# Antibody Fv variants against a bacterial DUF5655 protein

The target was a bacterial DUF5655 domain-containing protein, possibly a single domain of it. Its binding site spanned one side of a helix, neighboring strands that mix charged and hydrophobic side chains, and nearby loops.

Target sequence: MLLSLLSQYLEEVEAIINKLREVYVESYEEEVLAPDRINLQIRIRFLTGYLLELNEAVVVESAQLKYLSYRYHFQDKQNHLIFRYDNAPHFPNLDSFPHHKHLKNKVIATHKPSIDEVVQEVDRFITN

Starting Fv: VH: QVQLVQSGAEVKKPGASVKVSCKASGYSFLPYLVNWMRQAPGQGLEWMGWISTEDRSTTYADKFQGRVTFTLDTSISTAYMELSRLRSDDTAVYYCARGNTPRPSLKYWGQGTLVTVSS VL: DVVMTQSPLSLPVTLGQPASISCRSSQSLLYNGGLSLLHWYLQKPGQSPQLLIYLAEFRLSGVPDRFSGSGSGTDFTLKISRVEAEDVGVYYCMQNLQTPLTFGQGTKLEIK

Predicted starting complex, target first:
Amino acid sequence: MLLSLLSQYLEEVEAIINKLREVYVESYEEEVLAPDRINLQIRIRFLTGYLLELNEAVVVESAQLKYLSYRYHFQDKQNHLIFRYDNAPHFPNLDSFPHHKHLKNKVIATHKPSIDEVVQEVDRFITN
Amino acid sequence: QVQLVQSGAEVKKPGASVKVSCKASGYSFLPYLVNWMRQAPGQGLEWMGWISTEDRSTTYADKFQGRVTFTLDTSISTAYMELSRLRSDDTAVYYCARGNTPRPSLKYWGQGTLVTVSS
Amino acid sequence: DVVMTQSPLSLPVTLGQPASISCRSSQSLLYNGGLSLLHWYLQKPGQSPQLLIYLAEFRLSGVPDRFSGSGSGTDFTLKISRVEAEDVGVYYCMQNLQTPLTFGQGTKLEIK
């Protein structure tokens, strides 16, 4: 049985993904490790050819969601990176450590985006 | 993991109706289309239409319009296809299939239901 | 209706040799200049069809890498780099750009 805070979060993510049109959701996996702990893996192919991958490890601590890890990866149909957000601890000199954003040729400081913010950024990229 | 389990084989006389069930198991948050296809013995695949789990809207192939009805019982995760006024050339294996999204890539297929129409 | 035409309809091959199946649509399957809404299925003897390739070129997870799809618009090809006994069956292309959804006639692959 999943805690209500996590189930509410998963419903919110579902609603965000459900609003996407002109996509093929290749996978949508929720792995429940404990009532307070999940892994989420979503892989979305846009009919324009772009690929979005959303991966999270989430736990409830002190009545709040805590994101142990995340990786939000966006690429073109030739598998070239457009951007990726993650918190892998490889860039200790960034002001946002461990949070960072990969671009084609550089890594920059960033706050952790929500999945909704990532989807909005993807939508802006594709429509321009 | 999505699994589609269909009802068992049916033998019918011409003029009767048949109702084939397709029960989904596994978890899916996203709306999808349940597609129905058939395959006559030794023949290729023929699309019959679909029903949307989002709003229950249906699209029927012209050949079957007026003879086929698709329904859903969401309480038991089951789709139904009913074909009326059966004739011998309706003898076929009937399949349900779906994708993960409204666009029907048809990733998941039921095992098929043989319907035999004979006098 | 979009007519899907496969060739060959019968494809005997020697184990370990390559195989190639053609699919042509009566109109372009390109989605807004992007990917083509063309999918490849294998129906093994006595089984339901199974999806191999979606959107002309992407292998479904778990499909061996000896299968590849190519083409765009109206002309598409499925290739098997090295045919194995488990590849026997009927291959179908299918379009879902518009209703009615339509399948090719099928290509029966057999080991000779």

Numbering runs sequentially along each chain rather than by an antibody scheme. All structures and effects came from computational prediction of the interface, not from measurement. Each variant was built on and compared with the running best, initially the starting Fv.

## 1. Light-chain p.Tyr54Lys + p.Leu60Ile

This pair gave a large predicted loss. Light-chain Tyr54, a framework residue, had rested against target Tyr24, Glu26 and Arg45 and hydrogen-bonded to Glu26, while light-chain Leu60 only grazed Tyr24. The variant could not be placed reliably, so its contacts offered no explanation.

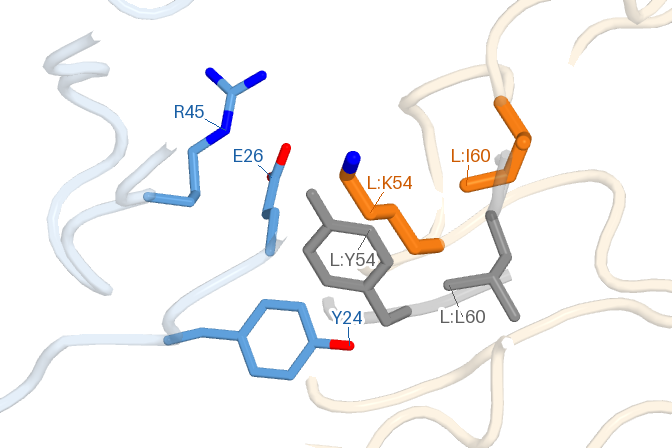
Light-chain p.Tyr54Lys + p.Leu60Ile, with old side chains in gray, new ones in orange, and target Tyr24, Glu26 and Arg45 in blue. Only one of the repeated predictions is pictured each time, with dashes for its possible hydrogen bonds; the discussion ignores those that don't recur across predictions.

## 2. Heavy-chain p.Thr101Gly

The substitution was computed to be favorable and was carried forward. In CDR-H3, threonine had hydrogen-bonded to the backbone of target Val23 and contacted Tyr24 and Val25, whereas glycine merely brushed Val23. Lost contacts do not explain a gain, but glycine's flexibility may have let the loop settle better.

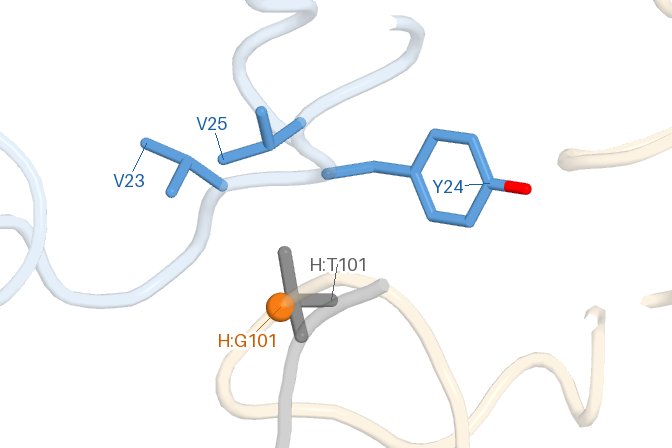
Heavy-chain p.Thr101Gly beside target Val23, Tyr24 and Val25.

## 3. Heavy-chain p.Leu30Gln + light-chain p.Tyr54Val

A predicted loss followed. Heavy-chain Gln30, in CDR-H1, gave up leucine's faint contacts with target Glu14 and Asn18. Light-chain Val54 still met target Tyr24 but no longer reached Glu26 or Arg45. The Fv also shifted, losing the salt bridge between light-chain Glu57 and target Lys77. Either substitution could have been responsible.

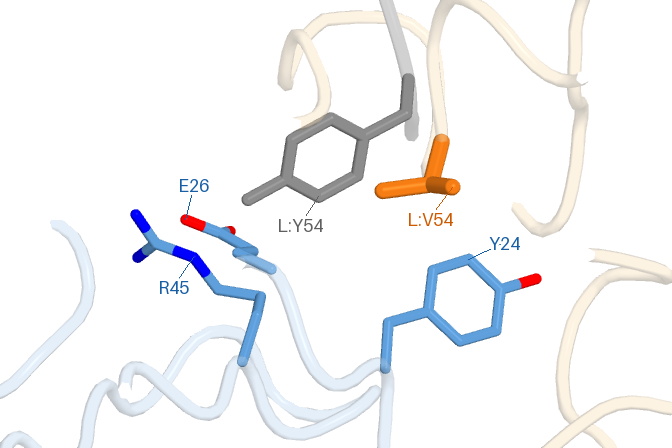
Light-chain p.Tyr54Val with target Tyr24, Glu26 and Arg45.

## 4. Heavy-chain p.Phe29Gly

This variant brought a predicted gain and became the running best. The CDR-H1 phenylalanine had only skimmed target Glu14 and Tyr28, and glycine stayed in marginal contact with Glu14. Light-chain Leu60 and Ser61 engaged target Glu26, although heavy-chain Glu54 lost its salt bridge to target Arg21. Removing a bulky, little-used ring may have helped the Fv seat itself.

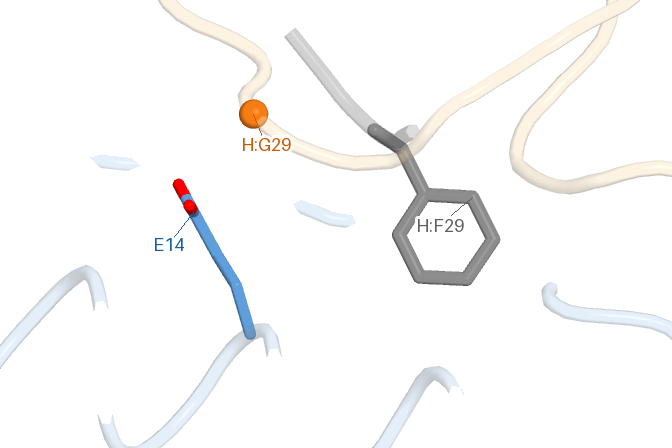
Heavy-chain p.Phe29Gly near target Glu14, with the old binder superimposed on the new pose.

## 5. Heavy-chain p.Asn100Tyr + light-chain p.Leu35Tyr

Together these were computed to be unfavorable. Heavy-chain Asn100, in CDR-H3, had hydrogen-bonded to the backbone of target Val25 and Glu26; tyrosine bonded to that of Tyr28 instead. In CDR-L1, light-chain Tyr35 added contact with target Thr48 but lacked leucine's backbone hydrogen bond to target Leu47. The larger rings may have disturbed the fit, though neither was tested alone.

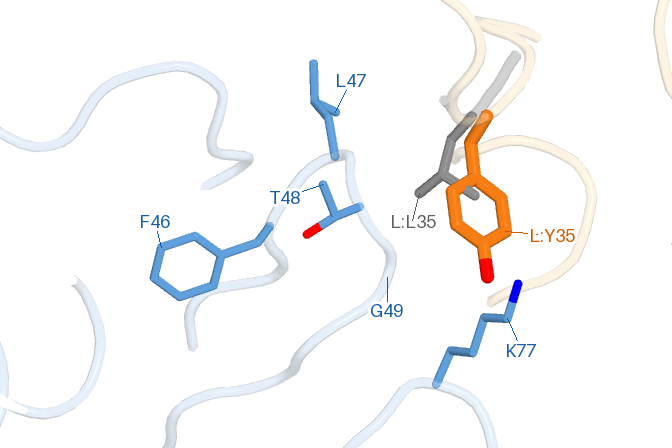
Light-chain p.Leu35Tyr with target Phe46, Leu47, Thr48, Gly49 and Lys77.

## 6. Heavy-chain p.Leu30Trp + light-chain p.Phe58Glu

The result was a predicted loss. Heavy-chain Leu30 had nestled against target Ile17, Asn18, Val25 and Tyr28, and tryptophan missed Val25. Light-chain Phe58, in CDR-L2, had lain against target Arg45 and Lys77. Glutamate formed a salt bridge with Arg45 but sat close to target Glu26, so repulsion may have offset the attraction.

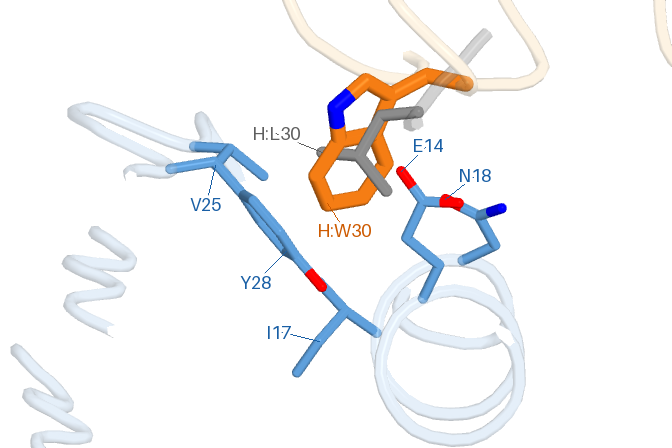
Heavy-chain p.Leu30Trp among target Glu14, Ile17, Asn18, Val25 and Tyr28.

## 7. Heavy-chain p.Gly29Leu

Leucine here was computed to be unfavorable. It reached target Leu10, Glu14 and Glu30, where glycine had hardly made contact, but heavy-chain Asn100 lost its hydrogen bond to the backbone of target Val25. Since phenylalanine also trailed glycine, bulk here probably compromised the fit elsewhere.

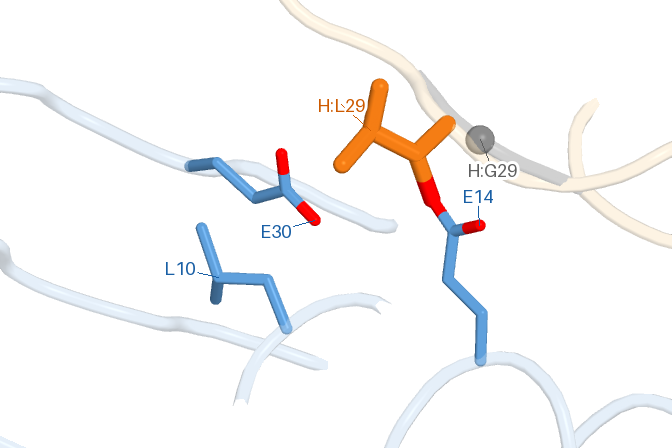
Heavy-chain p.Gly29Leu beside target Leu10, Glu14 and Glu30.

## 8. Light-chain p.Tyr54Glu

This single substitution produced a predicted loss. Tyrosine had hydrogen-bonded to target Glu26 and Arg45. Glutamate kept contact with target Tyr24 but lost both bonds and put a negative charge beside Glu26, from which light-chain Leu60 and Ser61 also disengaged. The missing ring and charge repulsion were both plausible causes.

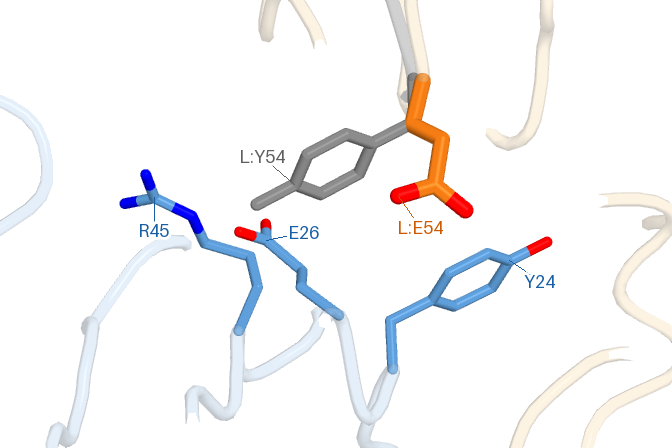
Light-chain p.Tyr54Glu with target Tyr24, Glu26 and Arg45.

## 9. Heavy-chain p.Asn100Met

The prediction was essentially unchanged, and the running best kept asparagine. Methionine exchanged hydrogen bonds to the backbone of target Val25 and Glu26 for packing against Tyr24, Val25 and Glu26. Nonpolar contact apparently compensated for those bonds.

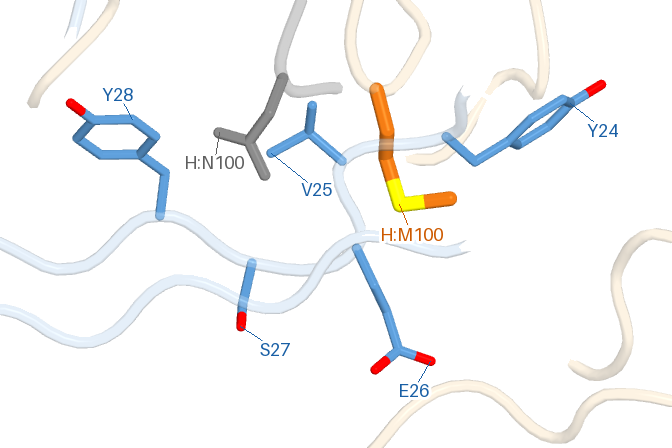
Heavy-chain p.Asn100Met along target residues Tyr24 to Tyr28.

## 10. Heavy-chain p.Lys107Gly

This substitution was computed to be about neutral and was not retained. The CDR-H3 lysine had hydrogen-bonded to the backbone of target Glu26, while glycine made no lasting contact. That bond may have contributed little, or new packing between light-chain Leu37 and target Leu47 may have balanced its loss.

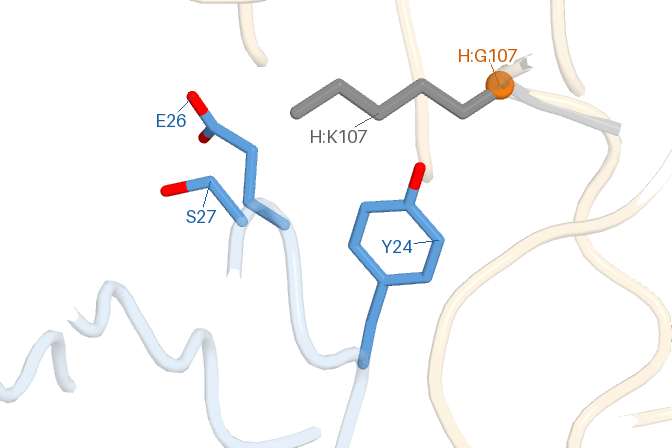
Heavy-chain p.Lys107Gly near target Tyr24, Glu26 and Ser27.

## 11. Heavy-chain p.Asn100Pro + light-chain p.Gly34Leu

A large predicted gain made this variant the running best. Heavy-chain Pro100 sat against target Val25 and Ser27 without asparagine's hydrogen bonds. In CDR-L1, light-chain Leu34 covered target Glu22 and Leu47, where glycine had scarcely reached Leu47. Light-chain Leu37 and Leu55 gained contacts with target Leu47 and Tyr24, respectively. A stiffer CDR-H3 and greater hydrophobic burial could both have helped, but their contributions were not separated.

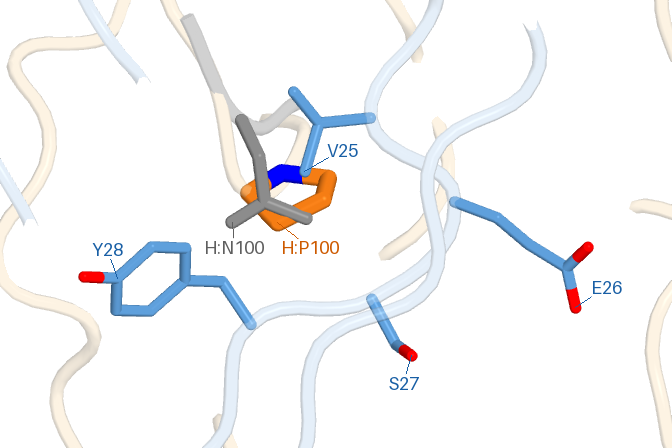
Heavy-chain p.Asn100Pro with target Val25, Glu26, Ser27 and Tyr28.

## 12. Heavy-chain p.Leu30Trp + light-chain p.Glu57Gln

The combination was computed to be unfavorable. Heavy-chain Trp30 kept leucine's contacts with target Glu14, Ile17 and Tyr28 but lost Asn18 and Val25. In CDR-L2, neutral light-chain Gln57 forfeited the salt bridge to target Lys77. Poorer shape matching, the missing charge pair, or both could account for the result.

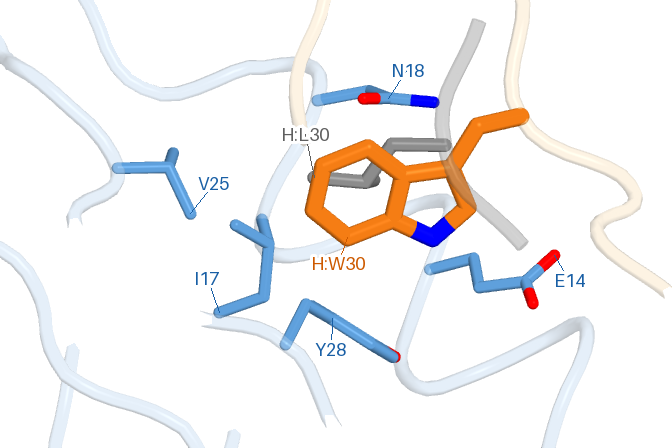
Heavy-chain p.Leu30Trp beside target Glu14, Ile17, Asn18, Val25 and Tyr28.

## 13. Heavy-chain p.Ser105Leu + light-chain p.Asn96Asp

This pair yielded a predicted gain and entered the running best. Heavy-chain Leu105, in CDR-H3, met target Tyr24 as serine had, but offered more nonpolar surface. Light-chain Asp96, in CDR-L3, hydrogen-bonded to the same tyrosine, whereas asparagine had made no persistent contact. Heavy-chain Arg103 and light-chain Leu37 also closed around it. The pair may have suited both the tyrosine's ring and its hydroxyl.

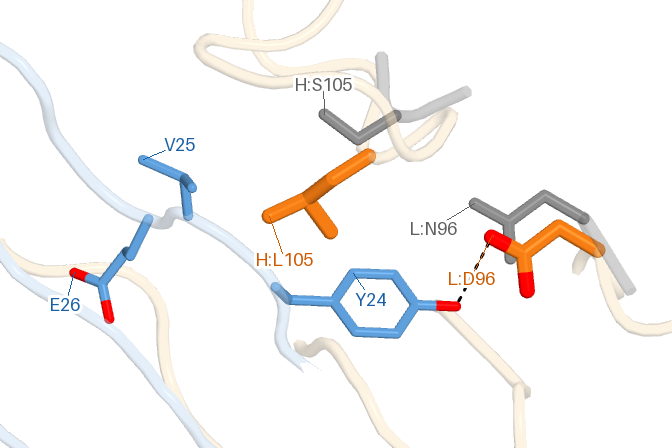
Heavy-chain p.Ser105Leu + light-chain p.Asn96Asp with target Tyr24, Val25 and Glu26.

## 14. Light-chain p.Leu60Phe + p.Asp96Ile

These substitutions led to a predicted loss. Light-chain Phe60, in CDR-L2, contacted target Glu26 as leucine had. Light-chain Ile96 touched target Tyr24 but could not preserve the hydrogen bond. Target Leu47 also lost its backbone bond to light-chain Leu35 and its packing with light-chain Leu37. These losses probably mattered, though neither substitution was isolated.

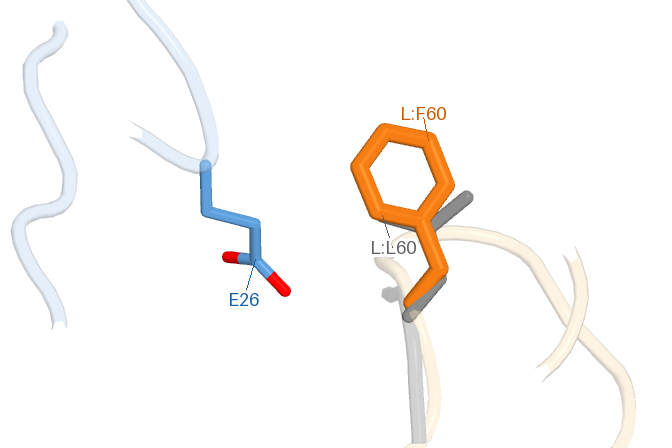
Light-chain p.Leu60Phe next to target Glu26.

## Overall best design

Variant 13 was the overall best, a large predicted gain over the start, with a confidently modelled interface. It carried heavy-chain p.Phe29Gly + p.Asn100Pro + p.Thr101Gly + p.Ser105Leu and light-chain p.Gly34Leu + p.Asn96Asp.

Final Fv: VH: QVQLVQSGAEVKKPGASVKVSCKASGYSGLPYLVNWMRQAPGQGLEWMGWISTEDRSTTYADKFQGRVTFTLDTSISTAYMELSRLRSDDTAVYYCARGPGPRPLLKYWGQGTLVTVSS VL: DVVMTQSPLSLPVTLGQPASISCRSSQSLLYNGLLSLLHWYLQKPGQSPQLLIYLAEFRLSGVPDRFSGSGSGTDFTLKISRVEAEDVGVYYCMQDLQTPLTFGQGTKLEIK

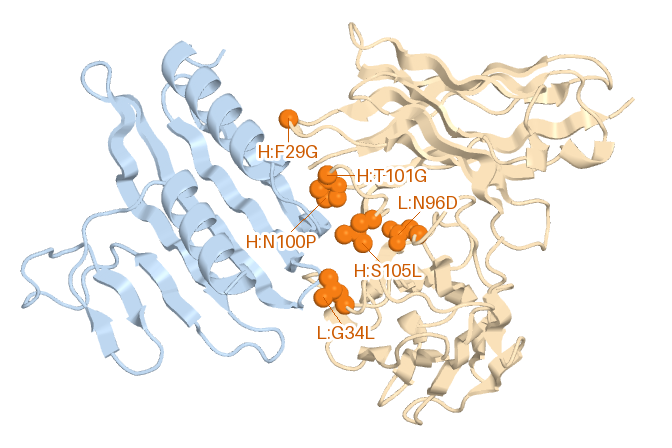
The whole final complex, with the target in pale blue, the binder in pale orange and side chains that differ from the start as orange spheres.

## What this target wants from a binder

The predictions favored hydrophobic cover for target Tyr24 and Leu47, supplied by leucines at heavy-chain 105 and light-chain 34, 35, 37 and 55, with light-chain Asp96 as a hydrogen-bond partner for Tyr24. They also favored heavy-chain Pro100 against the target strand and heavy-chain Leu30 between helix and strand. Where these residues were tested, the evidence came from paired substitutions.

Single substitutions supported glycine at heavy-chain 29 and 101, and tyrosine at light-chain 54, where it bridged target Glu26 and Arg45. Nearby, the preferred designs kept aromatic light-chain Phe58 against target Arg45 and acidic light-chain Glu57 paired with target Lys77.

The predictions argued against bulk at heavy-chain 29, acidic side chains close to target Glu26 and, less directly, tryptophan at heavy-chain 30. Extra contacts at one position did not reliably bring a predicted gain, so the fit of the whole interface appeared to matter more.